User: The target is UPF0342 protein FC84_GL001246 from Lapidilactobacillus.

Target sequence: MTVNIYDNANEMADALRQLPQFTALQAAFGKMKADPIAYGMYQQMQQIQGELQQKQMSGQEVTDEDVQQLRDLGDKLMKVDMMKDLMDREREMNSVMDEINGIVTKPITDLYRG

Starting antibody Fv, with heavy (HC) and light (LC) chains each numbered sequentially: VH: QVQLQESGPGLVKPSETLSLTCTVSGFISFRLYIHWVRQAPGKGLEWLGVISFDGSTRYNTPFTSRLTISVDTSKNQFSLKLSSVTAADTAVYYCARELYGSLSHWGQGTLVTVSS VL: EIVLTQSPDFQSVTPKEKVTITCRASQSVHYNLHWYQQKPDQSPKLLIKHAFRLLSGIPSRFSGSGSGTDFTLTINSLEAEDAATYYCQQGGDWPFTFGQGTKLEIK

The predicted pose of the binder on its target:
Amino acid sequence: MTVNIYDNANEMADALRQLPQFTALQAAFGKMKADPIAYGMYQQMQQIQGELQQKQMSGQEVTDEDVQQLRDLGDKLMKVDMMKDLMDREREMNSVMDEINGIVTKPITDLYRG
Amino acid sequence: QVQLQESGPGLVKPSETLSLTCTVSGFISFRLYIHWVRQAPGKGLEWLGVISFDGSTRYNTPFTSRLTISVDTSKNQFSLKLSSVTAADTAVYYCARELYGSLSHWGQGTLVTVSS
Amino acid sequence: EIVLTQSPDFQSVTPKEKVTITCRASQSVHYNLHWYQQKPDQSPKLLIKHAFRLLSGIPSRFSGSGSGTDFTLTINSLEAEDAATYYCQQGGDWPFTFGQGTKLEIK
């Protein structure tokens, strides 16, 4: 039996496209992207989160102003139902991906634990 | 490193409201999920509810009429209020951070005794 | 609501022996089943997430297996410090639920 791991990976990608979690995420993202104000706020959220992550990784101090900026934007985003829906669908999909990652990496993890 | 600490009064009178605070340090994210779990003396763990950074909540069914979980939008603090308490609500109360369905980090817990 | 039933409720075990604790879910939770250790007067500690993934710093004598509805926590060679109460917890559906717990004592 010949194994091509990339064929298996492509089959998994095809299966992912059919998951209810993926379909729901795709719909939520589409609604958000179609609203220029929501999409702009989403892009701003991603930028601010990335900047804070970079500061924490580099050892720079996260200031009270940084925290307040994140909270202010978060408060505005979460008053919009479509953004709450998007965040919920992202959480559900990320949970599936974390489970899959555990399954895929198990042979390696088992090898090192004996 | 993520740290959680519960605080609040250790003694509450019957029929009053139990109020606790969970302070989270070492992590800030739009995707922070904080759960409350309690444990009556000598008993098992009971899930109460969850709140996300944005204030969205879910409550365990028996508590939907009495439980309020909230977040302070100016701080990384999460609150639990349980109204109309009885002796059955005496327990150690924990807050915990979720990662994809598991509760990865727990506070040390705080004992709340309901007694007149 | 998904009910988790652990077995046994209590077990007294000789050091260096193998211990097996089971957790059965009333409906499938796939791999979203987690194991905690709780020592007296301490917070629960996450040992294993997603049925089989051992957390960093947890001794390799601990292992987990199973999927769907039937799960097992194994301690291959019991140590004295493993005396504790063990809980399973599912995060696959709301509300999150815990098993009733399994208390291990050392003979």
């Amino acid at each position: 039996m010949t194994v091509n791991i990339y064929d298996n990976a492509n089959e998994m990608a095809d299966a992912l496209r059919q998951l209810p979690q993926f379909t729901a995420l795709q719909a939520a993202f589409g609604k958000m992207k179609a609203d220029p104000i929501a999409y702009g706020m989403y892009q701003q959220m991603q930028q601010i989160q990335g900047e804070l992550q970079q500061k924490q990784m580099s050892g720079q101090e996260v200031t009270d102003e940084d925290v307040q900026q994140l909270r202010d934007l978060g408060d505005k985003l979460m008053k919009v139902d479509m953004m709450k829906d998007l965040m919920d669908r992202e959480r559900e999909m990320n949970s599936v991906m974390d489970e899959i990652n555990g399954i895929v990496t198990k042979p390696i993890t088992d090898l090192y634990r004996g | 490193q993520v740290q959680l600490q519960e605080s609040g009064p250790g003694l509450v009178k019957p029929s009053e409201t139990l109020s606790l605070t969970c302070t989270v340090s070492g992590f800030i994210s739009f995707r922070l999920y904080i759960h409350w779990v309690r444990q009556a003396p000598g008993k098992g763990l009971e899930w109460l509810g969850v709140i996300s950074f944005d204030g969205s909540t879910r409550y365990n069914t028996p508590f939907t009429s009495r439980l309020t979980i909230s977040v302070d939008t100016s701080k990384n603090q999460f609150s639990l209020k349980l109204s109309s308490v009885t002796a059955a609500d005496t327990a150690v109360y924990y807050c915990a951070r979720e990662l994809y369905g598991s509760l990865s980090h727990w506070g040390q817990g705080t004992l709340v005794t309901v007694s007149s | 609501e998904i009910v988790l039933t652990q077995s046994p409720d209590f077990q007294s075990v000789t050091p260096k022996e193998k211990v097996t604790i089971t957790c059965r879910a009333s409906q499938s939770v796939h791999y979203n089943l987690h194991w905690y250790q709780q020592k007296p007067d301490q917070s629960p500690k996450l040992l294993i997430k997603h049925a089989f993934r051992l957390l960093s710093g947890i001794p390799s004598r601990f292992s987990g297996s199973g999927s769907g509805t039937d799960f097992t926590l194994t301690i291959n060679s019991l140590e004295a410090e493993d005396a504790a109460t063990y809980y399973c917890q599912q995060g696959g559906d709301w509300p999150f639920t815990f098993g009733q717990g399994t208390k291990l004592e050392i003979k």

Model: The structures and binding outcomes here are all predictions, with no measurements behind them.

User: What happens with HC Y100H and LC L54F together?

Model: This variant is a better predicted binder and becomes the incumbent. HC His100 keeps the tyrosine's contacts with target Asn94 and Asp98, but not Ser95. LC Phe54 still rests against target Arg113, without the leucine's backbone hydrogen bond, and LC His50 loses its bond to target Asp98. These losses don't explain the gain, and neither substitution can be credited alone.

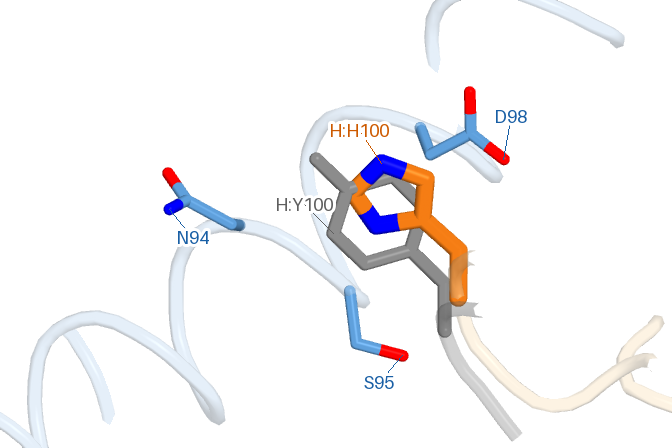
HC Y100H beside target Asn94, Ser95 and Asp98, with the old side chain gray, the new one orange and target residues blue. The close-ups each come from a single predicted structure, whose polar contacts are dashed; the text follows the consensus of the predictions, so the two can differ.

User: And HC F27H?

Model: It is predicted to be damaging. HC Phe27 only grazes target Gln56, and the histidine cannot be placed reliably, so the cause is unclear.

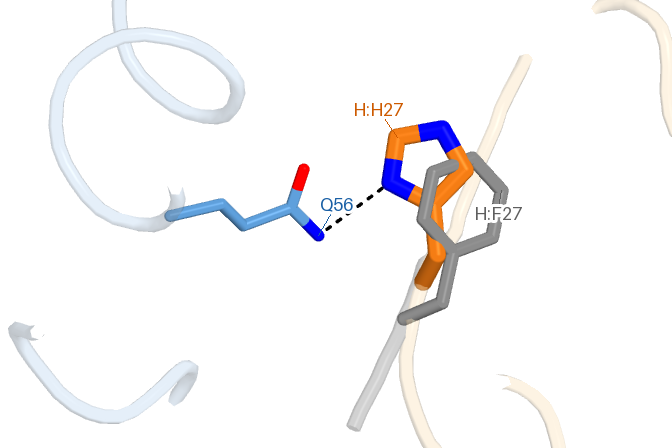
HC F27H near target Gln56.

User: What about LC N32T?

Model: That gives a poorer predicted binder. LC Asn32 hydrogen-bonds to target Glu99. The shorter threonine may fail to preserve that bond, though its position is uncertain.

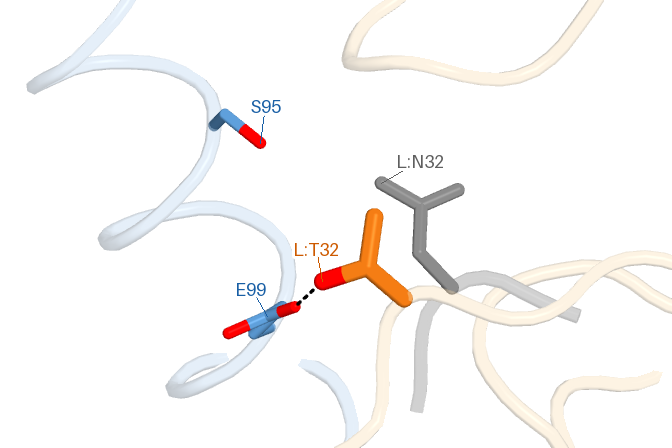
LC N32T with target Ser95 and Glu99.

User: How does HC D54F fare?

Model: It is predicted to be highly advantageous and joins the incumbent. In CDR-H2, Asp54 touches only target Met78, whereas phenylalanine also reaches Met45, Leu77, Met83, Lys84 and Met87. This methionine-rich patch probably welcomes a nonpolar ring over a carboxylate, which is costly to strip of water. HC Phe53 leaves target Arg71, but HC Ser29 and Arg31 gain hydrogen bonds to target Gln49 and Gln46, respectively.

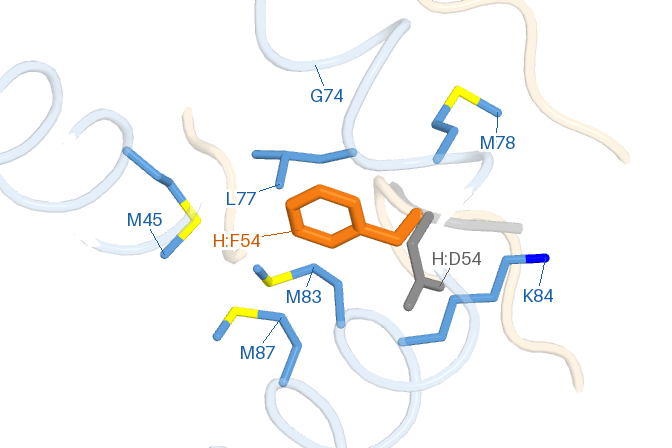
HC D54F among target Met45, Leu77, Met78, Met83 and Met87, with the old binder overlaid on the new pose.

User: What does HC F30E do?

Model: It makes a far poorer predicted binder. HC Phe30, in CDR-H1, nestles against target Met45, Ile48, Gln49, Leu70 and Leu73. Glutamate keeps only Gln49, and the neighboring hydrogen bonds from HC Ser29 and Arg31 disappear. A charged group seems ill suited to this largely hydrophobic surface.

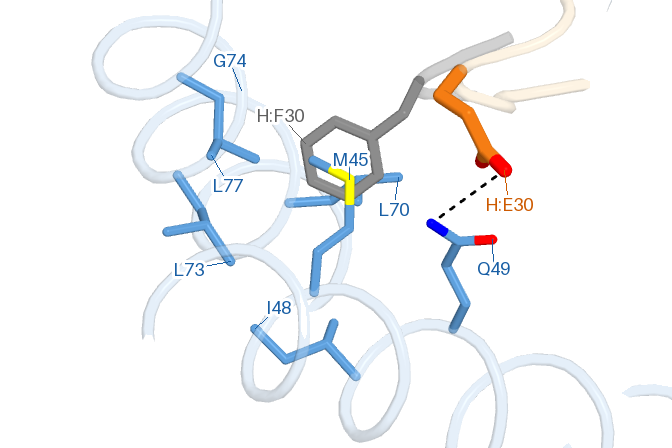
HC F30E with target Met45, Ile48, Gln49, Leu70 and Leu73.

User: And going back to tyrosine with HC H100Y?

Model: The reversal is predicted to be tolerated, with no clear change, so the incumbent keeps histidine. Both rings now contact target Asn94, Ser95 and Asp98. This hints that LC L54F drives the first variant's gain, although the background differs.

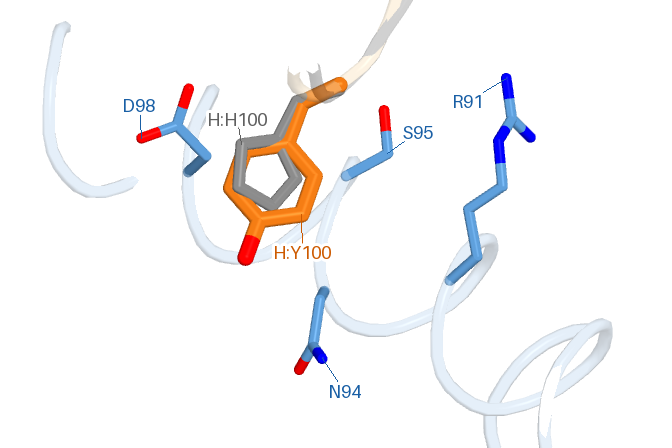
HC H100Y beside target Asn94, Ser95 and Asp98.

User: What about HC E98Q?

Model: The prediction is that it is damaging. HC Glu98, in CDR-H3, forms a salt bridge with target Arg91, which glutamine scarcely contacts. Since the two side chains are similar in size, the negative charge is probably what matters.

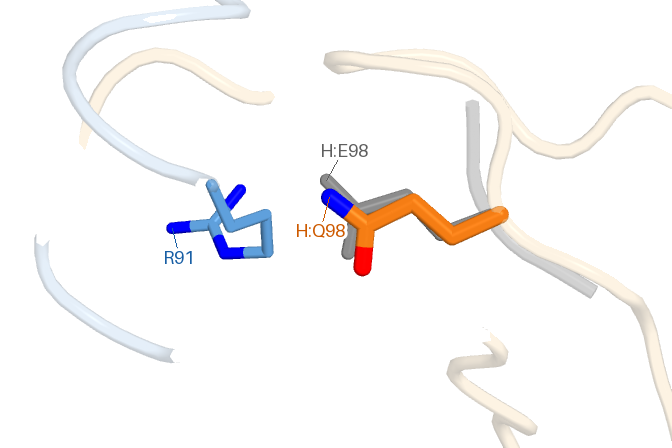
HC E98Q facing target Arg91.

User: How about LC F54W?

Model: Predicted binding is about level, and the incumbent stands. Either ring lies against target Arg113, and the larger one finds no further partner.

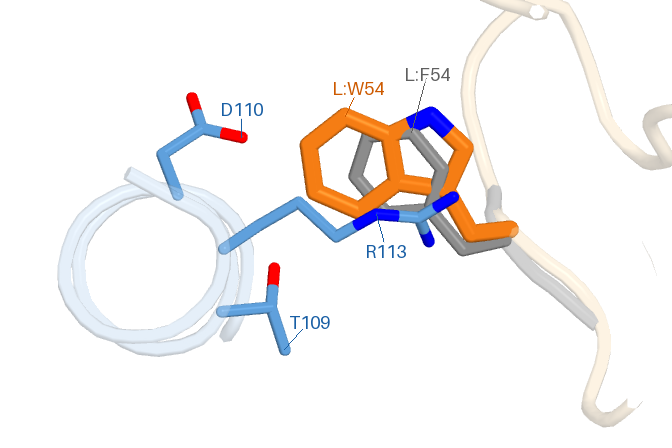
LC F54W near target Thr109, Asp110 and Arg113.

User: And HC S29N?

Model: It is predicted to be tolerated but is not carried forward. Serine's hydrogen bond to target Gln49 gives way to a glancing contact, suggesting that this bond is dispensable.

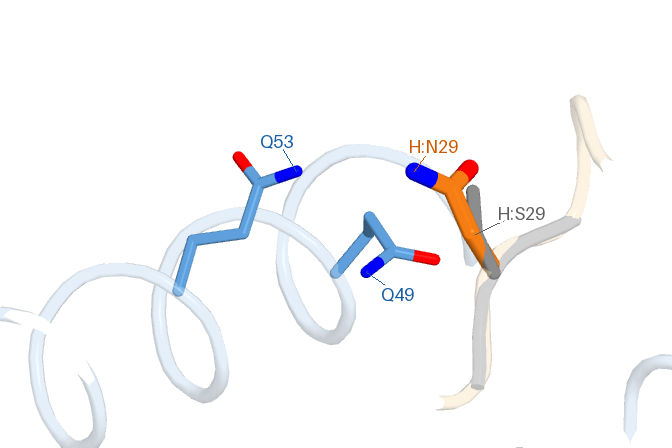
HC S29N with target Gln49 and Gln53.

User: What if HC S56H is paired with LC R53H?

Model: The result is a poorer predicted binder. HC His56 preserves serine's hydrogen bond to target Asp88 and adds contact with Lys84. LC His53 stays against target Gly102 but loses arginine's salt bridge to Asp98 and hydrogen bond to that residue's backbone. That loss is a plausible cause, though the substitutions are not separated.

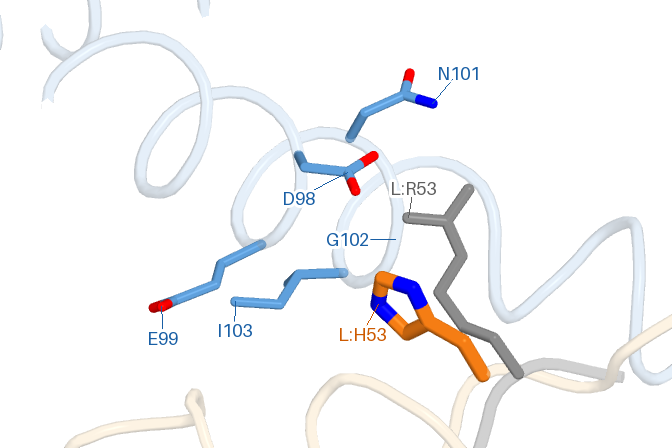
LC R53H near target Asp98 and Gly102.

User: And HC H100T with LC Y31H?

Model: Together they are predicted to be neutral, leaving the incumbent in place. HC Thr100 gives up target Asn94 but hydrogen-bonds to Asp98. LC His31 retains tyrosine's contacts with target Glu99 and Ile103 and adds hydrogen bonds to Glu99, while LC Asn32 and His50 lose their hold on that glutamate. Gains and losses may cancel.

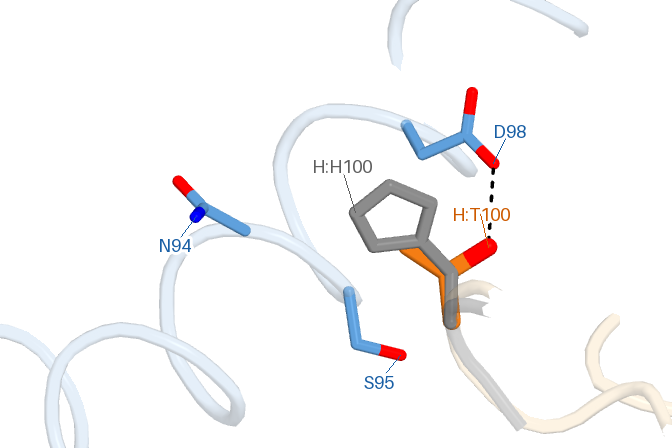
HC H100T beside target Asn94, Ser95 and Asp98.

User: What comes of HC S56Y plus LC F52E?

Model: This pair is predicted to be severely damaging. HC Tyr56 trades the hydrogen bond to target Asp88 for packing against Lys84. In CDR-L2, Phe52 covers target Gly102 and Lys106, whereas glutamate makes no lasting contact. Glycine leaves room on a helix for a flat ring, so losing that fit may be costly, but either substitution could be responsible.

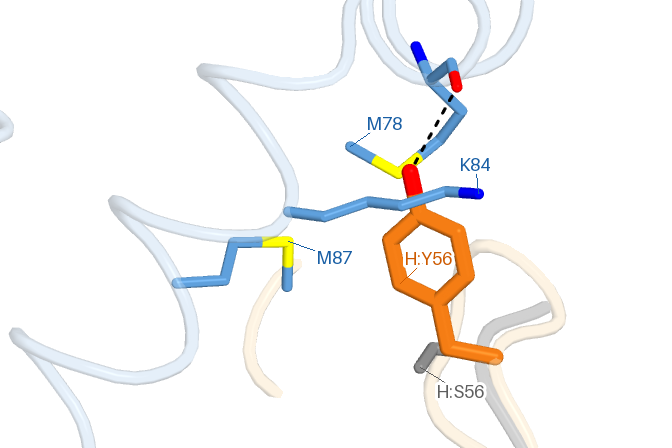
HC S56Y near target Met78, Lys84 and Met87, with the old binder overlaid on the new pose.

User: What about LC F52D with LC F54L?

Model: This variant is a poorer predicted binder. LC Asp52 forms a salt bridge with target Lys106 but leaves Gly102, and LC Leu54 only brushes target Arg113. The new charge pair apparently cannot make up for removing both rings.

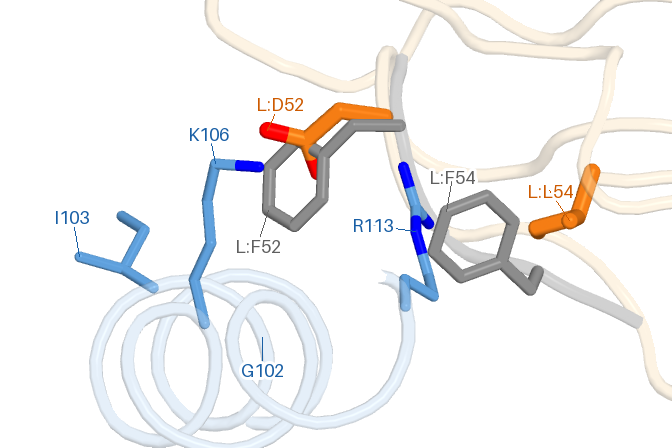
LC F52D and F54L with target Gly102, Ile103, Lys106 and Arg113.

User: And LC F54Y?

Model: Tyrosine is predicted to be tolerated, without displacing the incumbent. It meets target Arg113 as phenylalanine and tryptophan do, consistent with the general tendency of aromatic faces to pair with arginine.

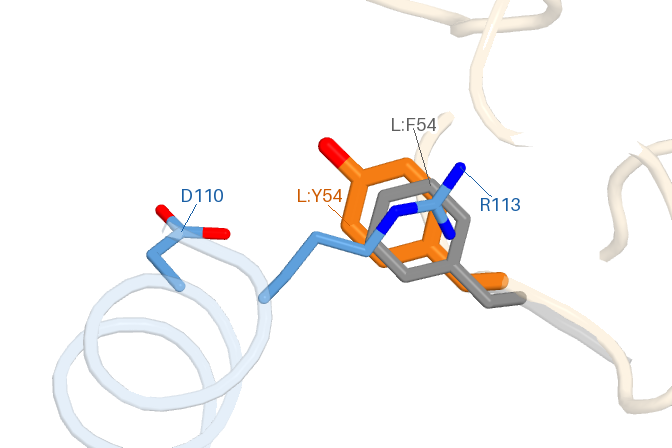
LC F54Y near target Asp110 and Arg113.

User: What does HC G101S do?

Model: It is predicted to be advantageous, and this variant becomes the incumbent. HC Gly101 has no stable target contact, while serine hydrogen-bonds to target Ser95, which loses its bond to LC Asn32. HC Glu98 also gains packing against target Arg91. Serine may help both by supplying a hydroxyl and by making CDR-H3 less flexible.

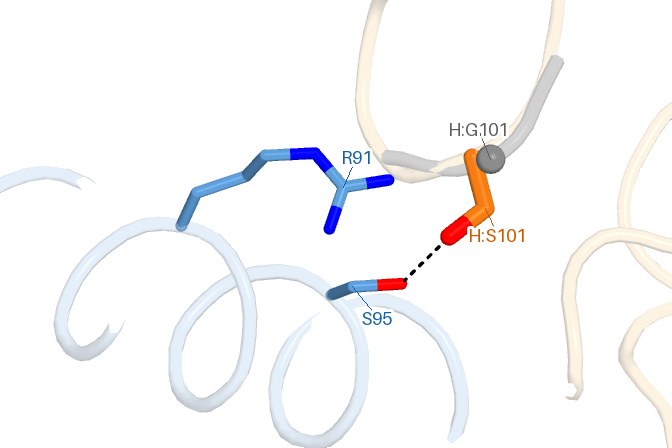
HC G101S with target Arg91 and Ser95.

User: How does HC H100R compare?

Model: It is a poorer predicted binder. Arginine keeps target Asn94 and Asp98 but loses Ser95, and forms no salt bridge with Asp98. Histidine also lacks the Ser95 contact in the first variant, so arginine's length or charge may be the greater problem.

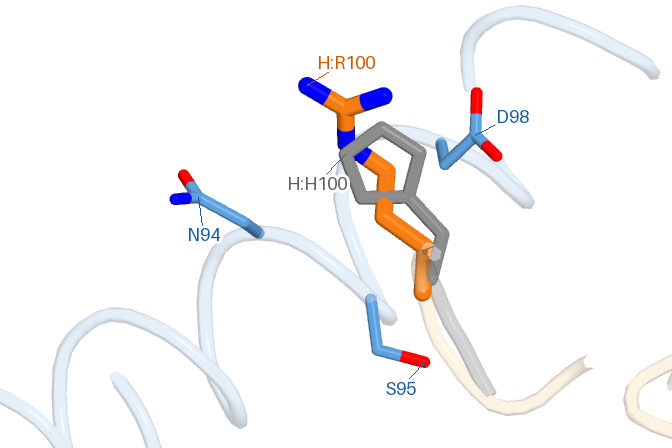
HC H100R beside target Asn94, Ser95 and Asp98.

User: And HC S56E with LC R53K?

Model: The combination is predicted to be damaging. HC Glu56 exchanges the bond to target Asp88 for a salt bridge with Lys84. LC Lys53 keeps the bridge to target Asp98 but hydrogen-bonds to Asn101 instead of the Asp98 backbone. HC Tyr33, Thr73 and Ser74 lose hydrogen bonds while LC Asn32 and His50 gain them, so no single cause stands out.

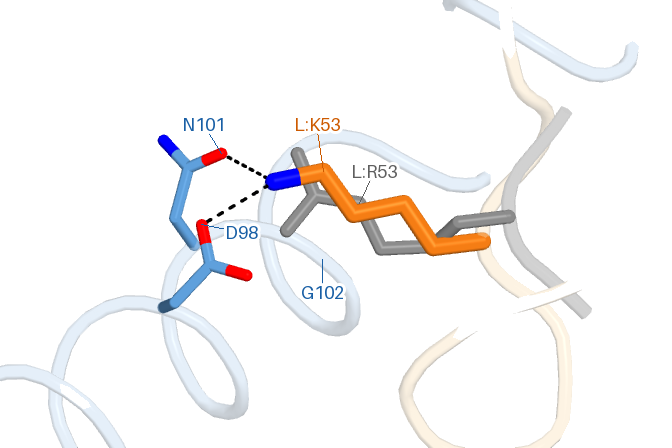
LC R53K with target Asp98, Asn101 and Gly102.

User: What about HC I28S?

Model: Serine here yields a poorer predicted binder. HC Ile28 sits against target Val67 and Leu70. Serine instead hydrogen-bonds to target Gln56 and, through its backbone, Gln49, which apparently does not repay the lost hydrophobic packing.

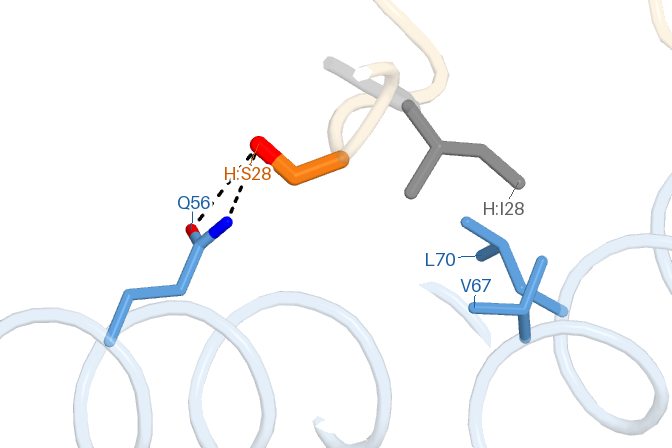
HC I28S near target Gln56, Val67 and Leu70.

User: Which design is best overall?

Model: The incumbent carrying HC D54F, Y100H and G101S with LC L54F. It is a far better predicted binder than the start, with moderate confidence in the modelled interface.

Its sequence: VH: QVQLQESGPGLVKPSETLSLTCTVSGFISFRLYIHWVRQAPGKGLEWLGVISFFGSTRYNTPFTSRLTISVDTSKNQFSLKLSSVTAADTAVYYCARELHSSLSHWGQGTLVTVSS VL: EIVLTQSPDFQSVTPKEKVTITCRASQSVHYNLHWYQQKPDQSPKLLIKHAFRFLSGIPSRFSGSGSGTDFTLTINSLEAEDAATYYCQQGGDWPFTFGQGTKLEIK

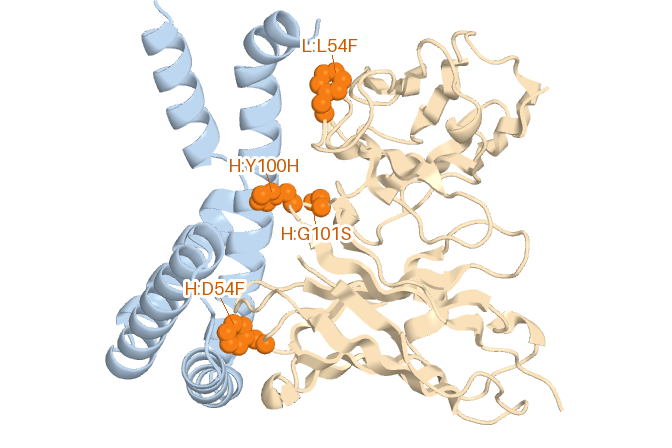
The final complex, with the target pale blue, the binder pale orange and side chains that differ from the start as orange spheres.

User: What does this target want from a binder?

Model: The predictions favor nonpolar side chains on the target's hydrophobic helical surface: HC Ile28 against Val67 and Leu70, HC Phe30 against Met45, Ile48, Leu70 and Leu73, and HC Phe54 among the methionines. Along the polar stretch, they favor an acid at HC 98 for target Arg91 and a small hydroxyl at HC 101 for target Ser95. An aromatic ring suits LC 54, beside target Arg113. Paired substitutions suggest, less firmly, keeping LC Phe52 over target Gly102, LC Arg53 at target Asp98 and HC Ser56 at target Asp88.

HC 29 accepts serine or asparagine, and HC 100 histidine, tyrosine or, in one pairing, threonine. The predictions disfavor acids at HC 30 and 54, arginine at HC 100, histidine at HC 27 and threonine at LC 32. They also weigh against giving up hydrophobic packing just to add a hydrogen bond or salt bridge.